The starting design is a nanobody that meets its target, an ArsR family transcriptional regulator from Halobacteria, through CDR2 and CDR3.

Target: MGDSEDSDDERDDTGKFTEKYPASAFLDALRNLGGAAGTADVADEIGCPQRTAYHRLSNLRDDGQIDSRQVGGAMLWVVENGG

Starting design: EVQLVESGGGLVQAGDSLRLSCTASGRISSSSPMAWFRQAPGKEREFVSVIYPRFGLTDYADSVRGRFSISADSAKNTVYLQMNSLKPEDTAVYYCAVGPPFSLRVERLGDADAHWGQGTQVTVSS

Folding the sequences together gives this model.
């Protein structure tokens, strides 16, 4: 399986390729899961450890891009769109 | 258009149990929280319990935790509140509410933010 199939020169080389788990991937995962999900479901969607998902989602929340609430011992993450 | 109808209120004695039902007429998003609130005479309307049916998650106000249980039957568009070990301070009009999809600040739902029922009176005598 070719991971490096002709992609090196098509990107901005000013010092950033996409990180392995970029913040946008977590936003996309929440949207793909219907706009809300628990940490475990986001981790499964991304294919990352749950502690990684928790940390990334927390950063997005602290930046004001998503919201969260602990419900009965579980953390529920929500993208703020729709009503 | 969604309308909510509560039922099951009544006059009971302290220590009794009561089960409230709230049935929705119309479609409710599976991502919408369903909640119970109550308002006692001379007090602000306060949060009692919430269920997020899509995730199977529930939460409760501290004053009712361990005594009340919320559940939902999505096939019947119905949410229930089982109230055990009732106390006189549980006396209130109980309201059913359905919040917007993905709403998290359920305790602060306003009249325009949600669909509300007309309420059912629960009176607990000592």
């Amino acid at each position: 399986m070719g991971d490096s199939e002709d992609s090196d020169d098509e990107r901005d080389d000013t010092g950033k390729f996409t990180e392995k788990y970029p913040a946008s991937a977590f936003l996309d995962a929440l949207r793909n899961l219907g706009g809300a999900a628990g940490t475990a479901d986001v981790a499964d969607e991304i294919g990352c450890p749950q502690r990684t998902a928790y940390h990334r989602l927390s950063n997005l929340r602290d930046d004001g891009q998503i919201d969260s609430r602990q419900v009965g011992g579980a953390m529920l993450w929500v993208v703020e769109n729709g009503g | 258009e969604v309308q909510l109808v509560e039922s099951g209120g009544g006059l009971v004695q302290a220590g009794d149990s009561l089960r409230l039902s709230c049935t929705a007429s119309g479609r409710i998003s599976s991502s919408s929280p369903m909640a119970w609130f109550r308002q006692a005479p001379g007090k602000e309307r306060e949060f009692v319990s919430v269920i997020y049916p899509r995730f199977g998650l529930t939460d409760y106000a501290d004053s009712v935790r361990g005594r009340f249980s919320i559940s939902a039957d999505s096939a019947k568009n119905t949410v229930y509140l089982q109230m055990n070990s009732l106390k006189p301070e549980d006396t209130a009009v109980y309201y059913c509410a359905v919040g917007p999809p993905f709403s998290l600040r359920v305790e602060r739902l306003g009249d325009a933010d949600a669909h509300w029922g007309q309420g059912t009176q629960v009176t607990v005598s000592s």

Numbering is sequential along each chain, not an antibody scheme. In CDR2, Tyr52, Phe55 and Leu57 cover a nonpolar patch formed by target Ala36, Ala37, Val71, Ala74 and Leu76, while Arg54 hydrogen-bonds to the backbone of target Leu33. In CDR3, Phe102 and Leu104 flank target Val78. Binder Asp59 and Glu107 form salt bridges with target Arg69, and binder Arg105 forms one with target Asp67.

All structures and binding outcomes here are computed, not measured. Each round alters the incumbent, the best design so far.

## Round 1: position 102

Is F102L a predicted downgrade from the starting design?

Result: No, an upgrade, and it becomes the incumbent. In CDR3, Phe102 lies against target Gly34, Gly35, Ala36 and Val78. Leucine keeps all but Gly34, and binder Phe55 loses touch with target Ala37. Lost contacts hardly explain a gain, though a smaller hydrophobic group may fit more comfortably here.

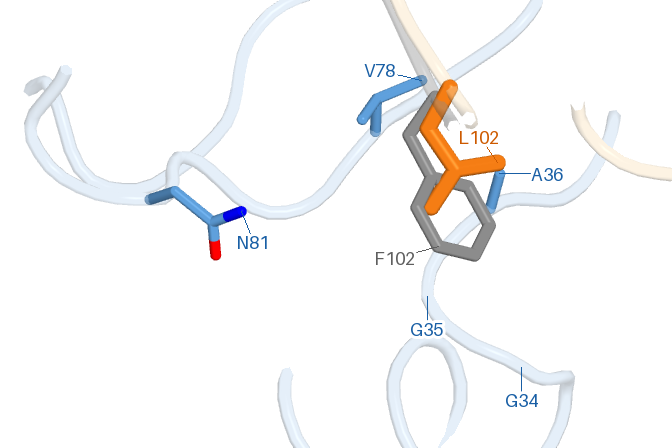
F102L beside target Gly34, Gly35, Ala36 and Val78, with the old side chain gray, the new one orange and target residues blue. The close-ups each come from a single predicted structure, whose polar contacts are dashed; the text counts only contacts that most of the models share.

## Round 2: position 57

Is L57I predicted to bind more tightly or more loosely than the incumbent?

Result: Far more loosely. Leu57 in CDR2 rests on target Val71 and Ala74, whereas the variant has no reliable placement. Isoleucine is just as nonpolar but branches nearer the backbone, so shape probably matters.

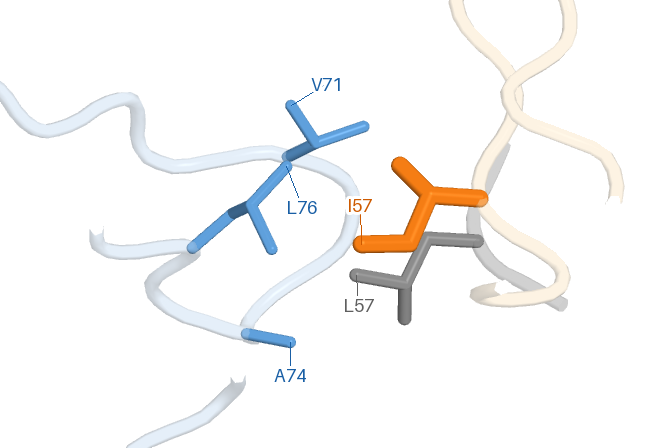
L57I with target Val71, Ala74 and Leu76.

## Round 3: position 104

What is the computed consequence of L104H?

Result: Greatly reduced binding. Leu104 in CDR3 nestles among target Asp67, Ser68, Arg69, Leu76 and Val78, and its backbone hydrogen-bonds to Arg69. With histidine, the docking becomes uncertain. A polar ring likely suits this partly greasy strand surface poorly.

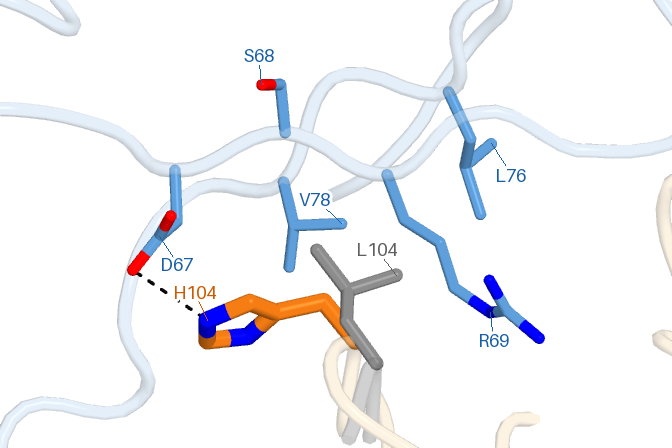
L104H with target Asp67, Ser68, Arg69, Leu76 and Val78.

## Round 4: position 52

Is predicted binding lost with Y52H?

Result: Yes, it declines sharply. Tyr52 in CDR2 covers target Val71 and Leu76, and no convincing complex emerges without it. The smaller, more polar histidine probably shields these hydrophobic side chains less well.

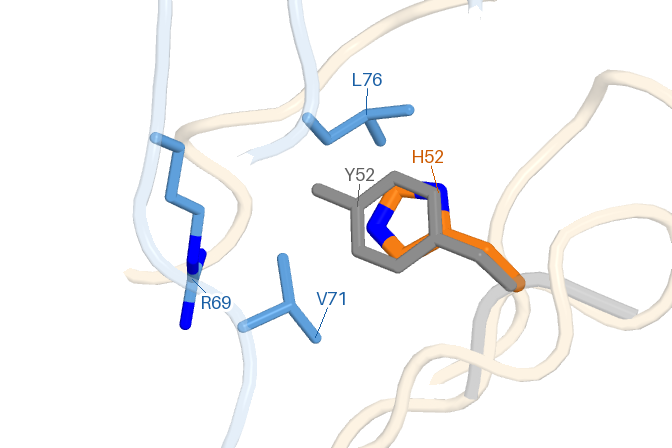
Y52H, laid onto the earlier design's pose, with target Arg69, Val71 and Leu76.

## Round 5: position 104

True or false: L104N makes the nanobody a weaker predicted binder?

Result: True, much weaker, with no settled orientation. Asparagine is near leucine in size but would put an amide against target Leu76 and Val78. Together with histidine, this suggests a need for nonpolar character.

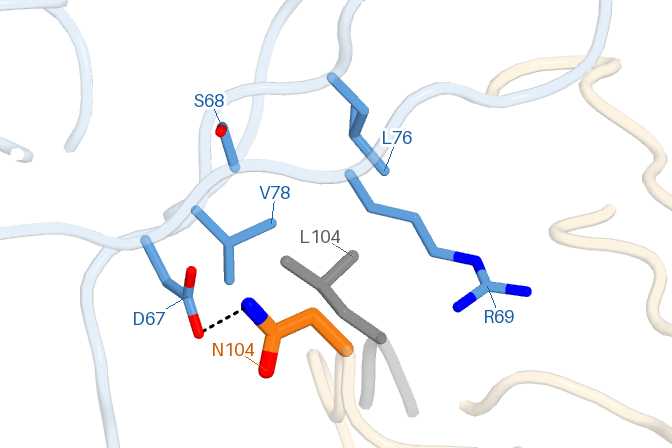
L104N with target Asp67, Ser68, Arg69, Leu76 and Val78.

## Round 6: positions 52 and 55

How does Y52R with F55K stack up against the incumbent on predicted binding?

Result: Far behind it. The two CDR2 rings cover target Ala36, Val71 and Leu76, and the variant's position is unresolved. Positive charges on this nonpolar patch, near target Arg69, are plausibly unfavorable, but neither substitution can be singled out.

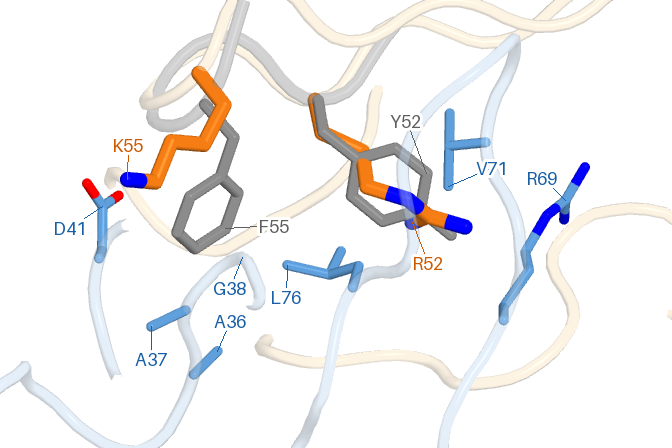
Y52R and F55K, laid onto the earlier design's pose, with target Ala36, Ala37, Arg69, Val71 and Leu76.

## Round 7: position 107

Should E107Y count as a predicted downgrade?

Result: Yes, a downgrade. Tyrosine still touches target Arg69 but cannot replace the salt bridge that Glu107 makes from CDR3. The salt bridges of binder Asp59 and Arg105 also vanish, as does the contact of binder Leu104 with target Leu76. The glutamate may steady this whole region.

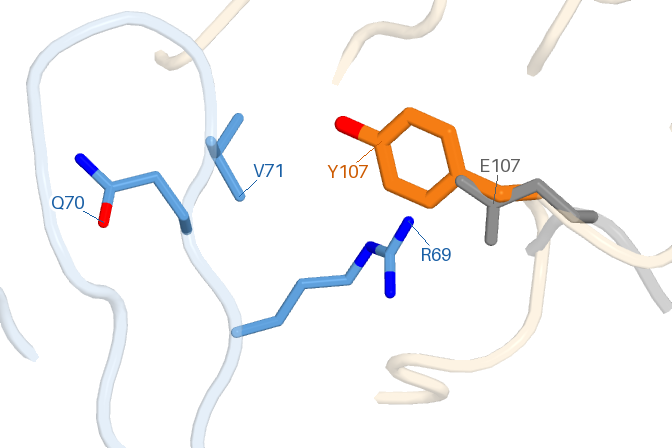
E107Y with target Arg69, Gln70 and Val71.

## Round 8: position 54

Does R54N tighten or loosen modelled binding?

Result: It loosens it. Arg54 in CDR2 hydrogen-bonds to the backbone of Leu33, in a target helix. The variant cannot be placed with confidence, perhaps because asparagine is too short to reach.

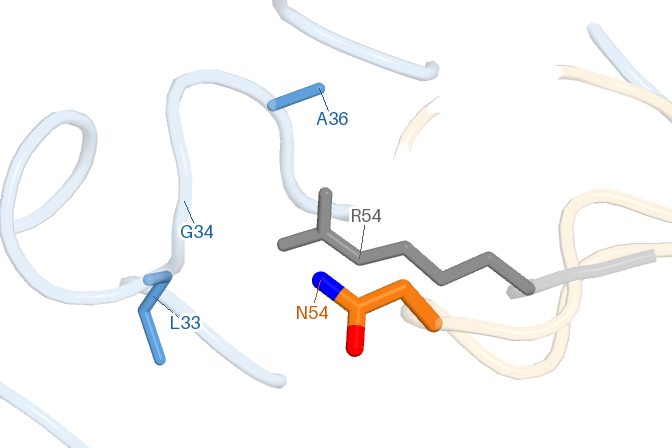
R54N with target Leu33, Gly34 and Ala36.

## Round 9: positions 57 and 58

What do L57F and T58N together mean for predicted binding?

Result: A large reduction. In the incumbent's CDR2, Leu57 contacts target Val71 and Ala74, and Thr58 shares a backbone hydrogen bond with target Gly72. The variant yields no dependable structure of the complex. A bulky ring might crowd this turn, although the two effects cannot be separated.

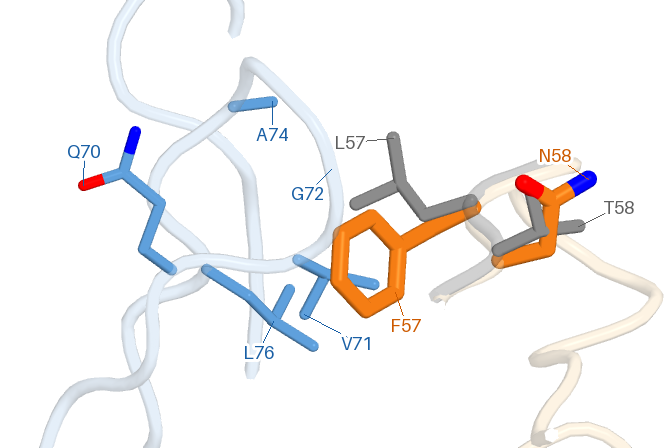
L57F and T58N, laid onto the earlier design's pose, with target Val71, Gly72, Ala74 and Leu76.

## Round 10: position 107

Does E107R cost any predicted binding?

Result: Yes, a great deal, and the docking is doubtful. The negative partner of target Arg69 becomes positive, presumably turning attraction into repulsion. That fits the milder loss with neutral tyrosine.

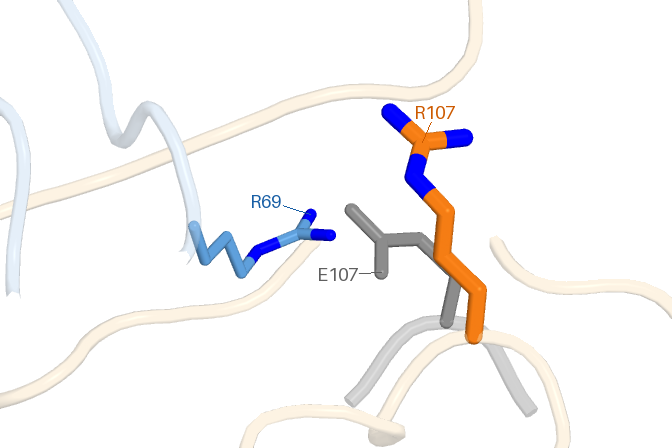
E107R with target Arg69.

## Round 11: position 58

True or false: T58W weakens computed binding?

Result: False; it barely shifts, and the incumbent stays. The hydrogen bond to target Gly72 uses the binder's backbone and survives, which may explain the tolerance. Binder Phe55 gains target Ala37, binder Leu57 gains target Leu76, and binder Asp59 trades its salt bridge for a hydrogen bond to the Gly72 backbone.

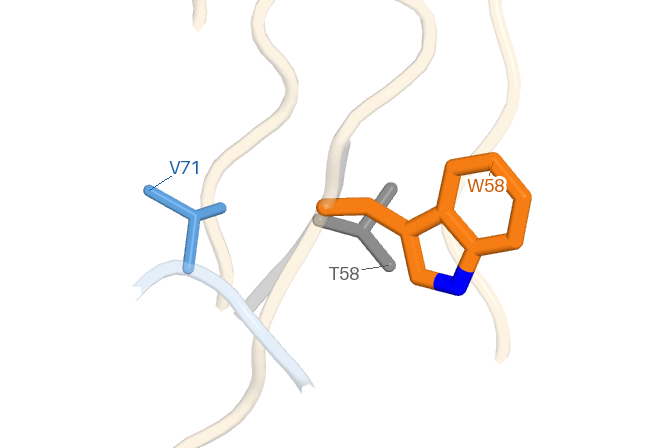
T58W with target Val71.

## Round 12: positions 31 and 107

Where does S31G with E107R stand against the incumbent in the predictions?

Result: Far behind, with no clear binding position. Ser31 in CDR1 has no steady target contact to lose, whereas Glu107 gives up its salt bridge to target Arg69. E107R alone causes a large drop, so little is learned about the glycine.

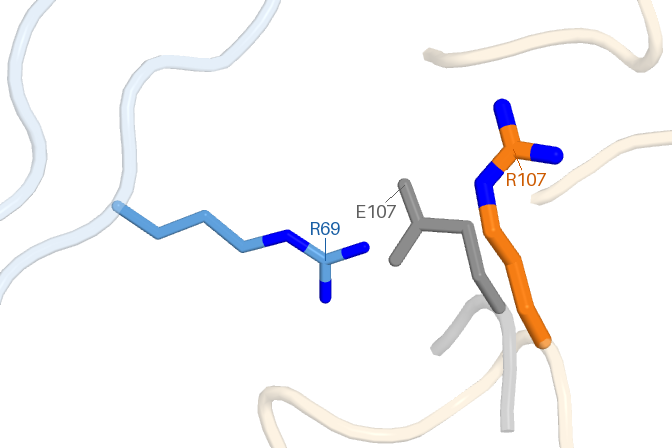
E107R with target Arg69.

## Round 13: positions 102 and 104

Is L102I with L104V a step down in predicted binding?

Result: Yes, a step down. Both CDR3 leucines touch target Val78, and the variant's contacts are uncertain. The replacements remain hydrophobic but branch close to the backbone, so altered shape or reach at either position may be responsible.

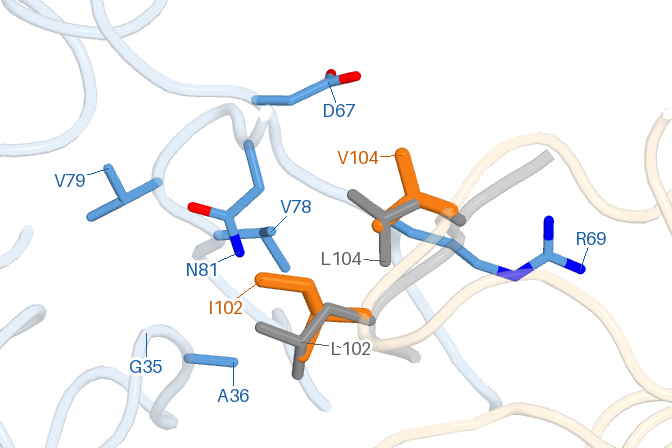
L102I and L104V with target Gly35, Ala36, Asp67, Arg69 and Val78.

## Round 14: positions 104 and 107

Is L104V with E107M expected to bind more tightly or more loosely?

Result: Much more loosely, without a trustworthy placement. Valine shortens the side chain facing target Leu76 and Val78, and methionine removes a charge paired with target Arg69. Both could contribute.

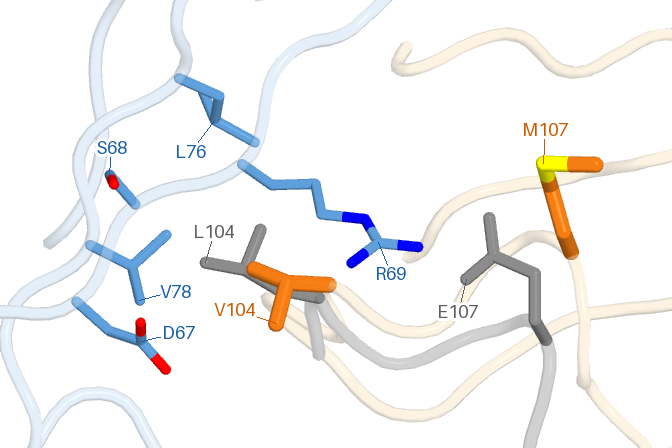
L104V and E107M with target Asp67, Ser68, Arg69, Leu76 and Val78.

## Round 15: position 59

What is the predicted effect of D59S?

Result: Reduced binding, with the orientation in doubt. Asp59 in CDR2 pairs with target Arg69, and serine is shorter and uncharged. Since T58W loses that salt bridge without penalty, aspartate may also be valuable for its alternative bond to target Gly72.

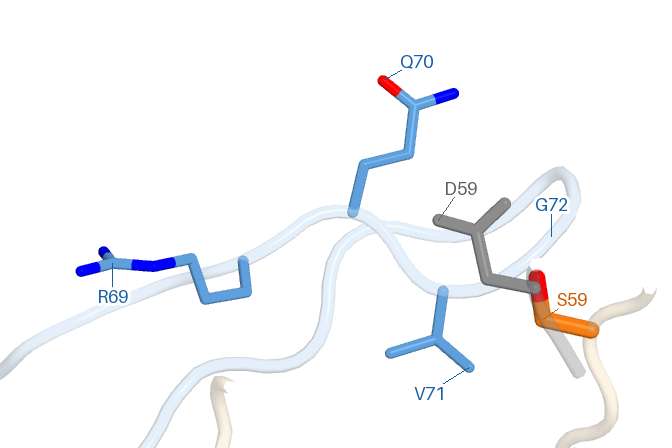
D59S with target Arg69, Gln70, Val71 and Gly72.

## Round 16: positions 55 and 106

Is modelled binding lost with F55L and V106F?

Result: No, it is gained, and both substitutions carry forward. In CDR2, Leu55 keeps phenylalanine's contact with target Ala36 but not Leu76. In CDR3, Val106 only grazes target Arg69, whereas Phe106 lies against it, possibly allowing a cation–π interaction.

Elsewhere, binder Ser31 gains a hydrogen bond to the backbone of target Gly34, and binder Asp59 switches from Arg69 to the Gly72 backbone. Binder Leu57 moves from target Ala74 to Leu76, and binder Leu102 leaves target Val78. Neither substitution can take sole credit.

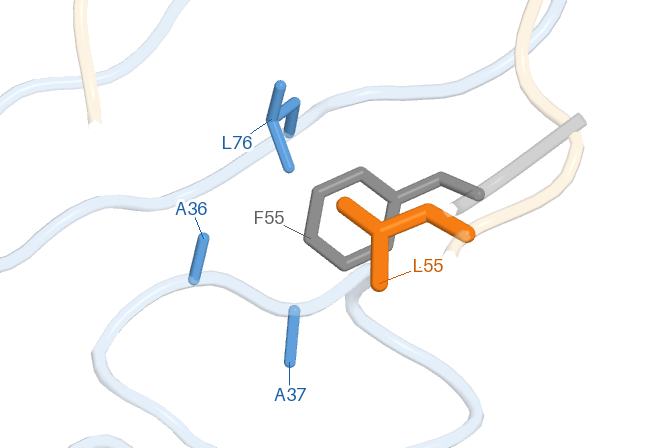
F55L with target Ala36, Ala37 and Leu76.

## Round 17: position 31

True or false: S31N lowers predicted affinity?

Result: False, it raises it, and the substitution is kept. Serine and asparagine both hydrogen-bond from CDR1 to the backbone of target Gly34, so this contact alone does not explain the gain. The longer amide may offer better geometry.

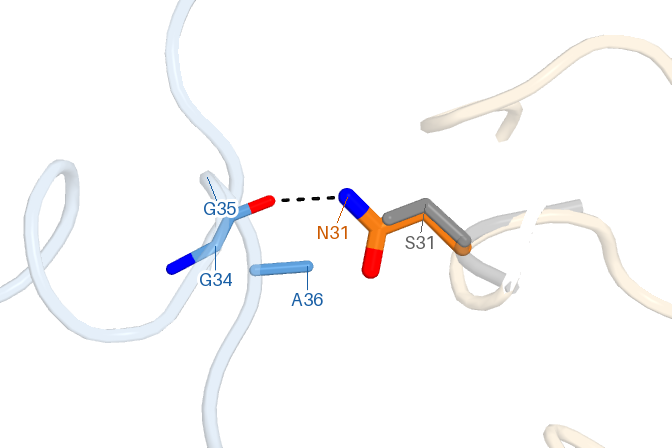
S31N with target Gly34, Gly35 and Ala36.

## What the target wants

The best design combines S31N, F55L, F102L and V106F. It is predicted to bind far better than the start, with moderate confidence in the modelled interface.

Final design: EVQLVESGGGLVQAGDSLRLSCTASGRISSNSPMAWFRQAPGKEREFVSVIYPRLGLTDYADSVRGRFSISADSAKNTVYLQMNSLKPEDTAVYYCAVGPPLSLRFERLGDADAHWGQGTQVTVSS

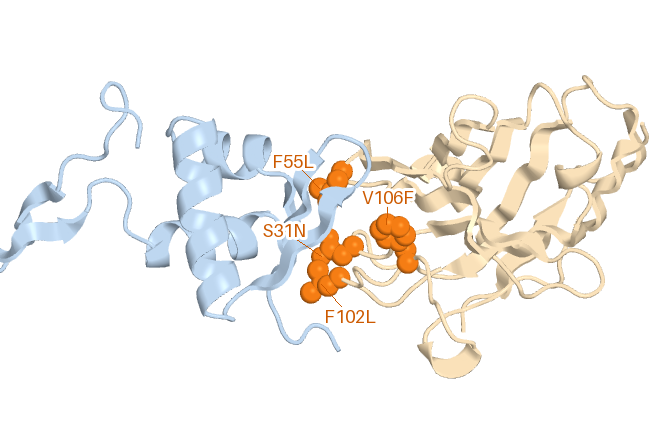
The final complex, with the target pale blue, the binder pale orange and side chains that differ from the start as orange spheres.

The predictions favor well-fitted nonpolar cover over the target's strands. Binder Tyr52 and Leu57 cover target Val71 and Leu76, and binder Leu55 sits on target Ala36 and Ala37. Binder Leu102 again touches target Val78 in the final design, and binder Leu104 spans the surface from target Asp67 to Val78.

Around target Arg69, they favor the negative charge of binder Glu107 and accept an aromatic ring at 106. At the edges, they favor hydrogen bonds to the target's backbone: Asn31 to Gly34, Arg54 to Leu33 and Ala36, and Asp59 to Gly72. Binder position 58 bonds through its own backbone and tolerates tryptophan.

They disfavor polar replacements at binder positions 52 and 104, shorter side chains at 54 and 59, and removing or especially reversing the charge at 107. Even swapping leucine for isoleucine at 57 brings a large predicted loss, so hydrophobicity appears to need the matching shape.